Mutating a nanobody against a DUF2218 protein

The target is a DUF2218 domain-containing protein from Gammaproteobacteria, possibly one domain of it: MTLSATAHVVTATPARYINRLCKHFAHRVPVSHDEQQGRIEFDLGLGLLRAEGDGLTLAVESATPEGLERLKEIVGSHFVRVAWQEELDLEWSA

The starting nanobody, numbered sequentially like the target: DVQLQASGGGSVQAGGSLRLSCVASQNIDILTPMGWYRQVPGSQRERVALIAGDKTDYAGSVEGRFTISRDNAKNSIYLQMNNLKPEDSAVYYCRAKTSRTYWGQGTQVTVSS

Predicted complex (target, then binder):
Amino acid sequence: MTLSATAHVVTATPARYINRLCKHFAHRVPVSHDEQQGRIEFDLGLGLLRAEGDGLTLAVESATPEGLERLKEIVGSHFVRVAWQEELDLEWSA
Amino acid sequence: DVQLQASGGGSVQAGGSLRLSCVASQNIDILTPMGWYRQVPGSQRERVALIAGDKTDYAGSVEGRFTISRDNAKNSIYLQMNNLKPEDSAVYYCRAKTSRTYWGQGTQVTVSS
């Protein structure tokens, strides 16, 4: 069974964040992306980025609760580093 | 989880200086955004200064007077506040932002005329 969690962030520049996050991980794991979405294939599962609505949706998927929490940390912490000047808090659905 | 301990507040006359310190309970990656915020009663917490890696950012009202810095060996950030004005009086909070946001307890700064 696959566990998942999502977080949505309001931003005018979702494509910029997709590009920056995906390029960061591309040297370590398989990644594909364009201006609308990104897919990052971690050993622990999947990271997904999607430009939608008024911003960016981040999603993570894993087979285990431990993997899911780890992916939230990996993806979330790198996102906030890229977006360090934004006043935002990530709120994960699960 | 990360605990942040802010200290260094106090009372000074206008024109004086104070240095605030914020110590994290564990090692925090140098690229993790950290910063100082302040709040007066009845108002929202406002950003004062941010640091992430080699980059810093300051509120316009404190630029040139305040300096944020980091000592990674001590898991600490600092705020050097020079030429203090009465309008700088507030409770100052430190913040660290990983996949979650962590706040320290506030430290009071009071600047008298």

All structures and binding outcomes here are computed predictions, not measurements.

The first candidate is T32L, in the binder's CDR1, where threonine only grazes the target's R81. Would the predicted complex be more or less stable than with the starting design?

Result: More stable, and T32L becomes the running best. Leucine rests against the target's S77, V80 and R81. Covering this stretch of helix with a larger nonpolar side chain probably outweighs some packing lost elsewhere.

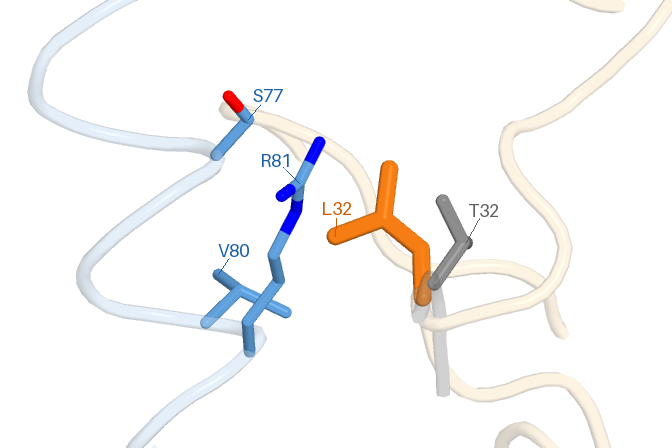
T32L beside the target's S77, V80 and R81, with the old side chain gray, the new one orange and target residues blue. Dashes in these pictures mark polar contacts in a single prediction; the description keeps to bonds found in a majority of the models.

The binder's A52, in CDR2, lies against the target's W84. Is the A52L variant predicted to bind more strongly or more weakly than the running best?

Result: Much more weakly. No reliable binding pose emerges, so the cause is uncertain, but there may be little spare room beside the tryptophan.

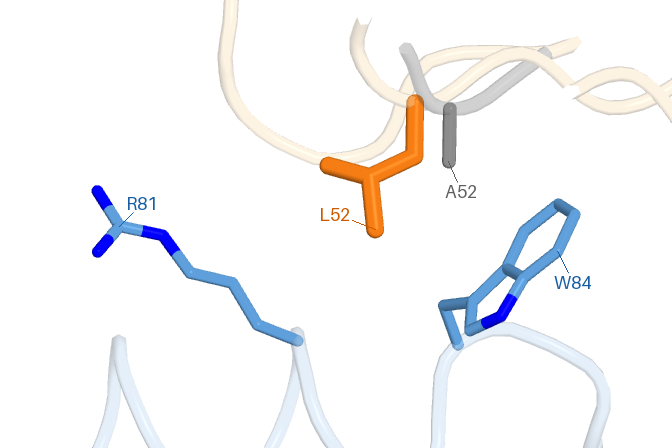
A52L with the target's R81 and W84.

In CDR1, the binder's D29 forms a salt bridge with the target's R81. Does D29S retain, exceed or fall short of the running best's predicted binding?

Result: It falls far short, and the complex cannot be modelled with confidence. Serine has no charge to offer the arginine, which may be the reason.

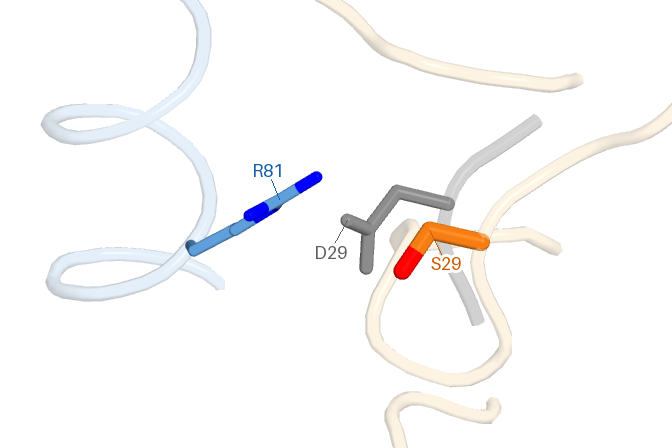
D29S with the target's R81.

The binder's P33, also in CDR1, sits against the target's V80 and W84. Is the P33D version a better predicted binder than the running best?

Result: No, a far poorer one, with no dependable pose. Aspartate would put a charge against two hydrophobic residues, and losing proline's rigidity could also loosen the loop.

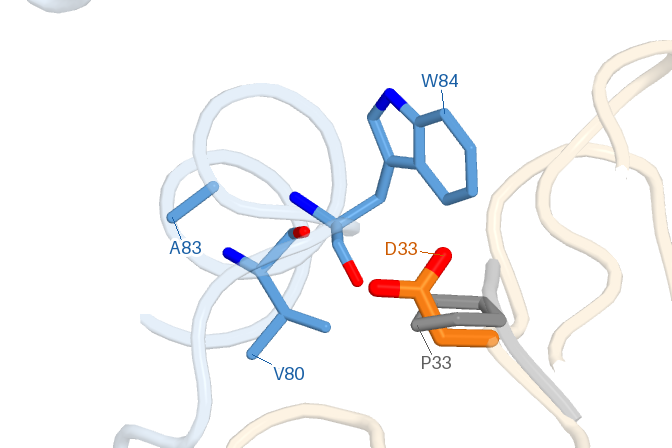
P33D laid onto the earlier design's pose, with the target's V80, A83 and W84.

In CDR3, the binder's R95 makes a salt bridge with the target's E87. With R95K, would the modelled complex be more or less stable?

Result: More stable, so R95K joins T32L in the running best. Lysine pairs with both E87 and D89 on the target. The binder's K97 also gains a salt bridge to D89, and its L50 reaches the target's Q85. The slimmer cation seems to fit this acidic loop better.

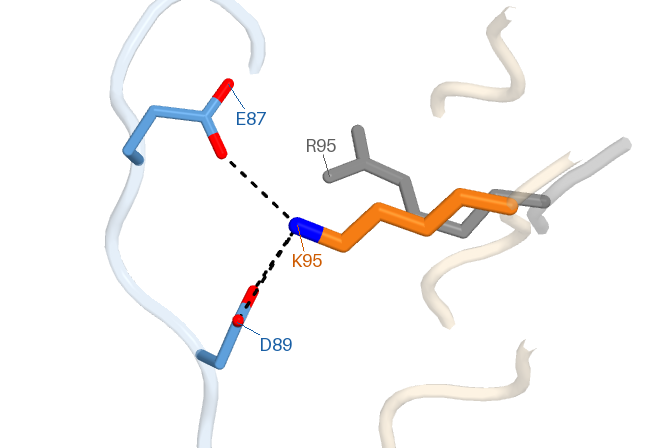
R95K with the target's E87 and D89.

The binder's L50, in CDR2, now touches the target's W84 and Q85. Is L50T predicted to be a stronger or weaker binder than the running best?

Result: Much weaker. Threonine keeps W84 but loses Q85. The binder's R47 and D57 also lose hydrogen bonds to Q85, and its K97 loses the bridge to the target's D89. Leucine's bulk may hold this loop in place for the surrounding polar contacts.

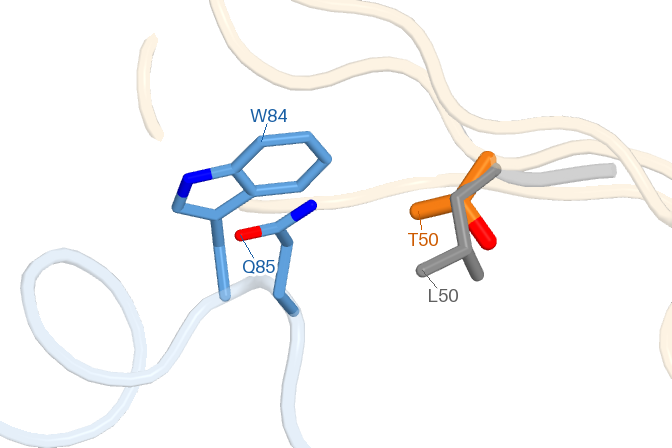
L50T with the target's W84 and Q85.

The binder's S99, in CDR3, nestles against the target's E73 and G76, while its backbone hydrogen bonds to W92. Would S99L be expected to match, beat or trail the running best?

Result: It trails badly, with no convincing pose. One possibility is that a branched, purely nonpolar side chain is poorly suited to the charged surface around the target's E73.

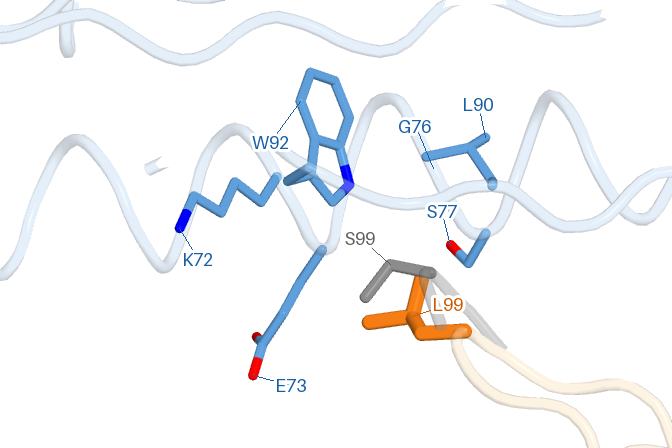
S99L with the target's K72, E73, G76, S77, L90 and W92.

Back in CDR1, the binder's L32 covers the target's S77, V80 and R81. Does L32V make a better predicted binder?

Result: No, a much poorer one that cannot be placed reliably on the target. Valine is short and branches close to the backbone, like the original threonine, so it may not reach across the patch.

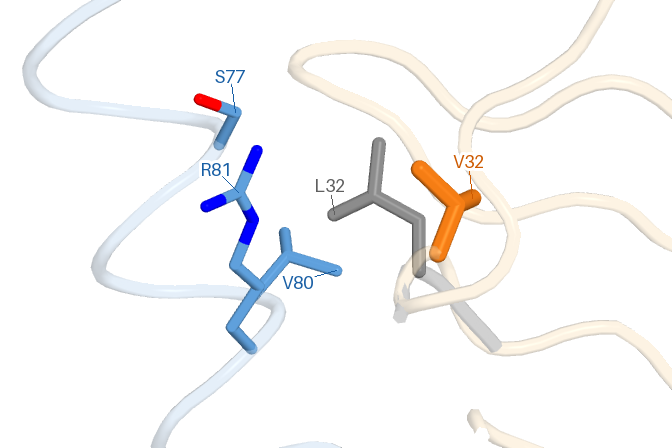
L32V laid onto the earlier design's pose, with the target's S77, V80 and R81.

The binder's K95 pairs with the target's E87 and D89. If K95I went in, would the predicted complex be more or less stable?

Result: Much less stable. Isoleucine makes no consistent contact, and the binder also loses interactions with the target's Q85 and V80. A hydrocarbon cannot balance two carboxylates, which likely explains the drop.

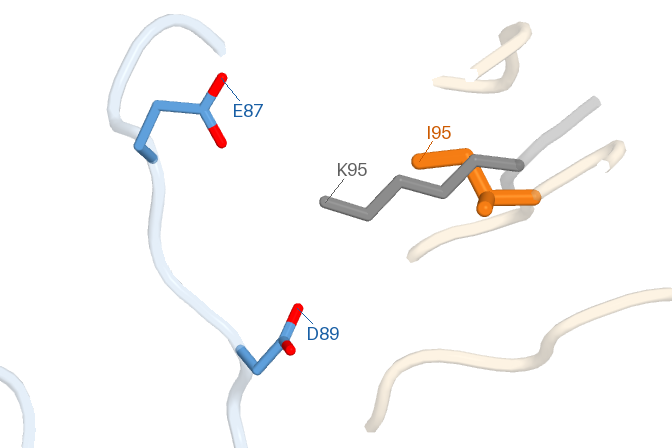
K95I with the target's E87 and D89.

The candidate L32F puts an aromatic ring where the binder's leucine meets the target's S77, V80 and R81. Is predicted binding stronger or weaker?

Result: Much weaker. Phenylalanine touches S77 and R81 but misses V80. The binder's S99 gains a hydrogen bond to the target's E73 but loses the one to W92, and contacts with the target's Q85 go too. The rigid ring may be shifting the whole binder.

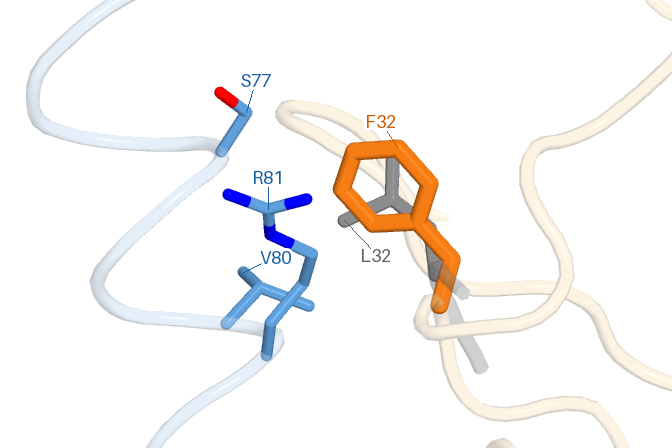
L32F with the target's S77, V80 and R81.

The binder's T56, in CDR2, only brushes the target's W84. Does T56N retain, exceed or fall short of the running best's computed binding?

Result: It falls far short, leaving no trustworthy pose. So faint a contact does not explain this, though threonine might help CDR2 keep its shape.

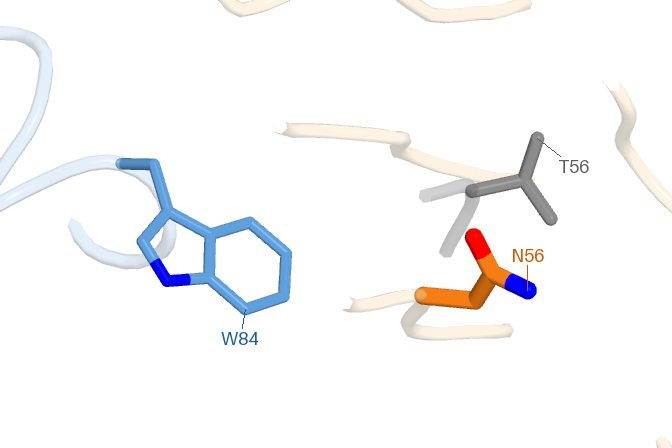
T56N with the target's W84.

In CDR3, the binder's K97 leans on the target's V80, hydrogen bonds to the backbone of E86 and L88, and pairs with D89. Is the K97Y version predicted to be the better binder?

Result: No, it is poorer. Tyrosine packs against V80 and L88 and keeps the L88 hydrogen bond, and the binder's K95 and T101 find new bonds to the target's backbone. However, the bond to E86, both salt bridges to D89 and contacts with Q85 disappear. The added contacts apparently cannot make up for the charge.

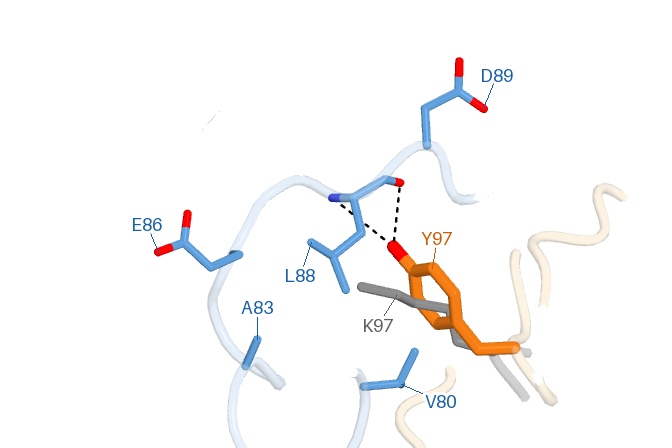
K97Y with the target's V80, A83, E86, L88 and D89.

D29L swaps the binder's salt bridge partner for the target's R81 for a hydrophobic residue. Would the modelled complex be more or less stable?

Result: Much less stable, again without a reliable pose. Since both serine and leucine do poorly here, the negative charge is plausibly what matters.

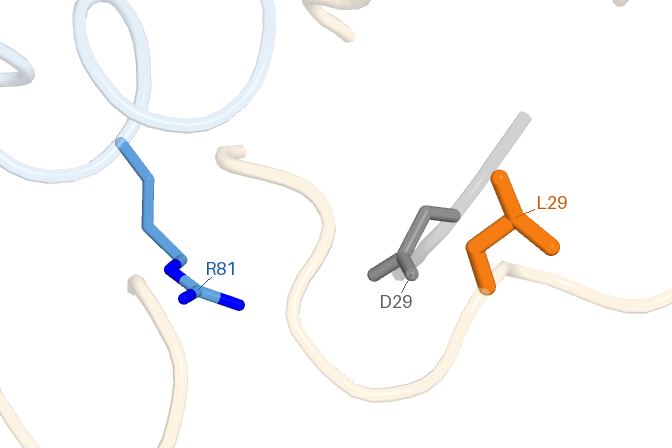
D29L with the target's R81.

The binder's S99 still contacts the target's E73, G76 and W92. Is S99Y a stronger or weaker predicted binder than the running best?

Result: Stronger, and S99Y is carried forward with T32L and R95K. Tyrosine lies along the target's E69, K72, E73 and G76, hydrogen bonds to E69 and preserves the backbone bond to W92. Leucine's result suggests that bulk alone is not enough. A flat ring with a polar tip probably suits this charged helix face.

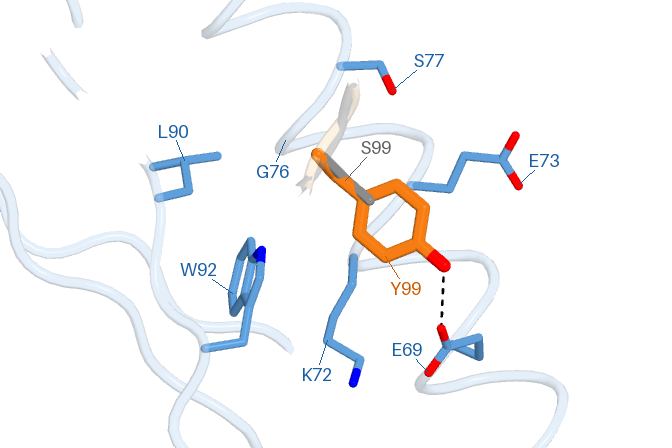
S99Y with the target's E69, K72, E73, G76, S77, L90 and W92.

A52M places a long, flexible side chain where the binder's alanine meets the target's W84. Is it expected to match, beat or trail the running best?

Result: It trails. Methionine reaches the target's R81 as well as W84, but the binder's L32 and K97 come away from V80, and its D57 loses the hydrogen bond to Q85. As with leucine, extra volume here may wedge the partners apart.

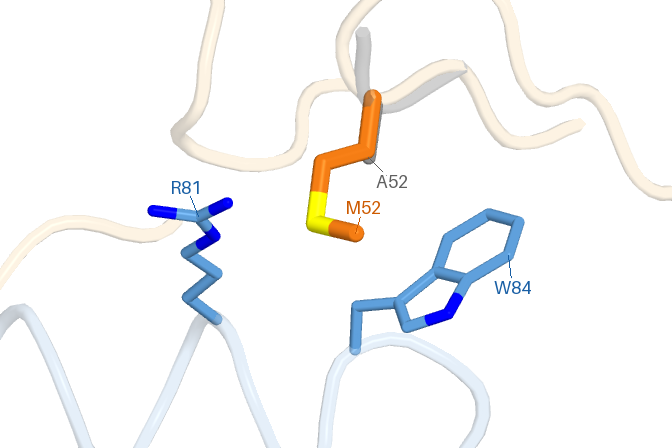
A52M with the target's R81 and W84.

The binder's K97 currently touches the target's V80, bonds to the E86 backbone and pairs with D89. Is the K97R version a better predicted binder?

Result: No, they are about on par, and lysine stays. Arginine keeps those contacts and adds hydrogen bonds to the target's backbone at W84 and L88, with no clear gain. Either long cation seems to serve.

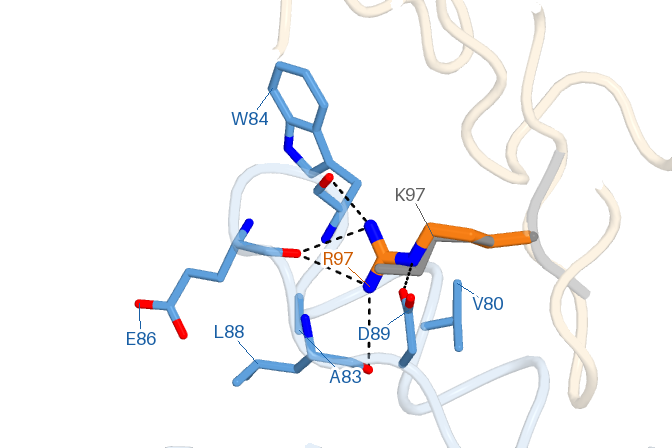
K97R with the target's V80, A83, W84, E86, L88 and D89.

K95H puts histidine in place of the binder's lysine that bridges the target's E87 and D89. Would the predicted complex be more or less stable?

Result: Less stable. Histidine holds no lasting contact. The binder's T101 picks up a hydrogen bond to D89, but its Y37 and L50 lose packing against the target's E87 and Q85, respectively. Histidine is shorter and mostly uncharged at neutral pH, so it is probably a poor partner for the acids.

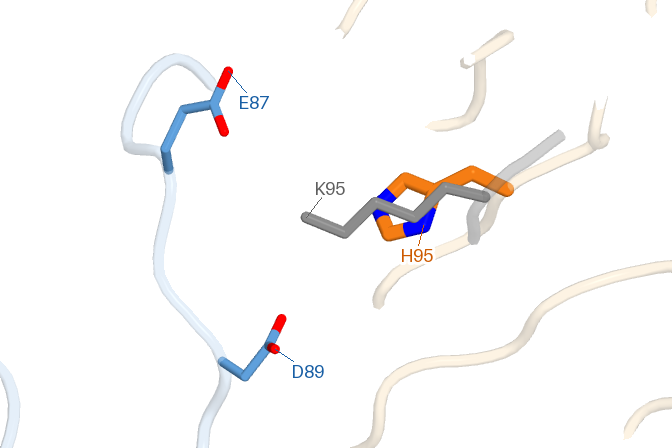
K95H with the target's E87 and D89.

L32M exchanges the binder's leucine, on the target's S77, V80 and R81, for an unbranched residue of similar size. Is predicted binding stronger or weaker?

Result: Much weaker. Methionine never settles against the target, and the binder's D57 loses its hydrogen bond to the target's Q85. Shape appears to matter here beyond hydrophobicity.

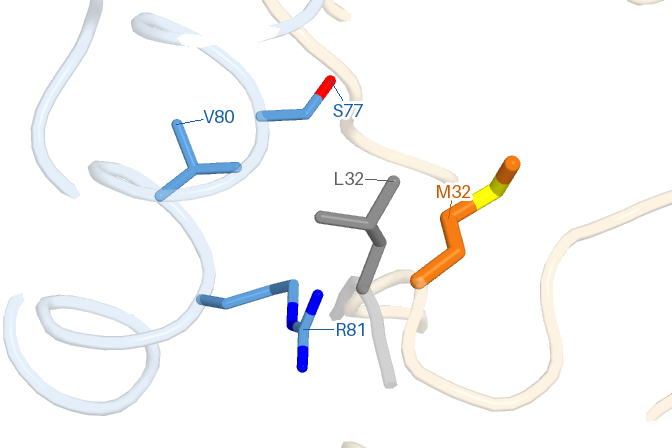
L32M with the target's S77, V80 and R81.

L32F returns, now in a binder carrying Y99, again replacing the leucine against the target's S77, V80 and R81. Does it retain, exceed or fall short of the running best's predicted binding?

Result: It falls far short, this time with no credible pose. The ring seems a poor fit in either background.

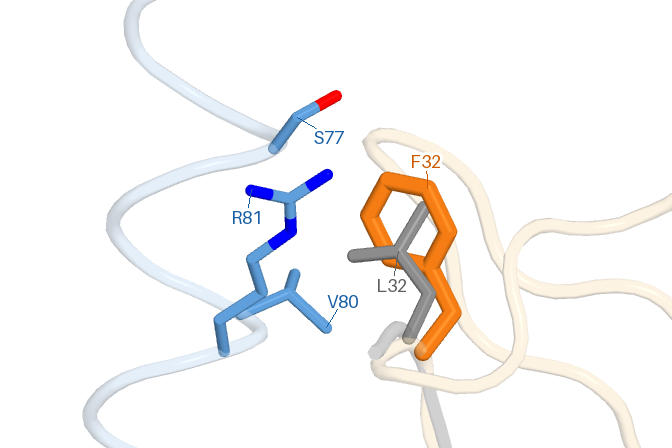
L32F in the Y99 background, with the target's S77, V80 and R81.

The best design overall carries T32L, R95K and S99Y. It has a confidently modelled interface and is predicted to bind far better than the start.

Its sequence: DVQLQASGGGSVQAGGSLRLSCVASQNIDILLPMGWYRQVPGSQRERVALIAGDKTDYAGSVEGRFTISRDNAKNSIYLQMNNLKPEDSAVYYCKAKTYRTYWGQGTQVTVSS

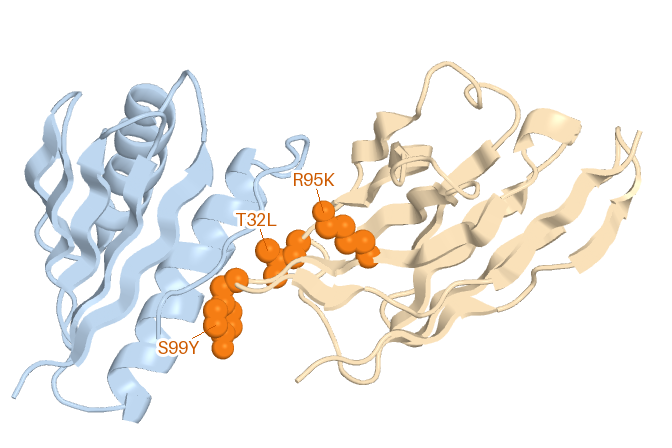
The final complex, with the target pale blue, the binder pale orange and side chains that differ from the start as orange spheres.

The predictions favor close-fitting nonpolar residues around the target's V80 and W84: leucine at binder positions 32 and 50, proline at 33 and a small alanine at 52. For the target's acidic loop at E87 and D89, they favor lysine at binder position 95 and lysine or arginine at 97, with the framework's Y37 and R47, never varied here, also holding E87. On the target's helix from E69 to G76, they favor tyrosine at binder position 99.

The predictions argue against adding bulk at 52, shortening 50, putting an acid at 33, neutralizing 95 or 97, or using leucine at 99, and even similar hydrophobic residues do poorly at 32. They also favor keeping the binder's D29 and T56, although neither makes a steady contact in the final model.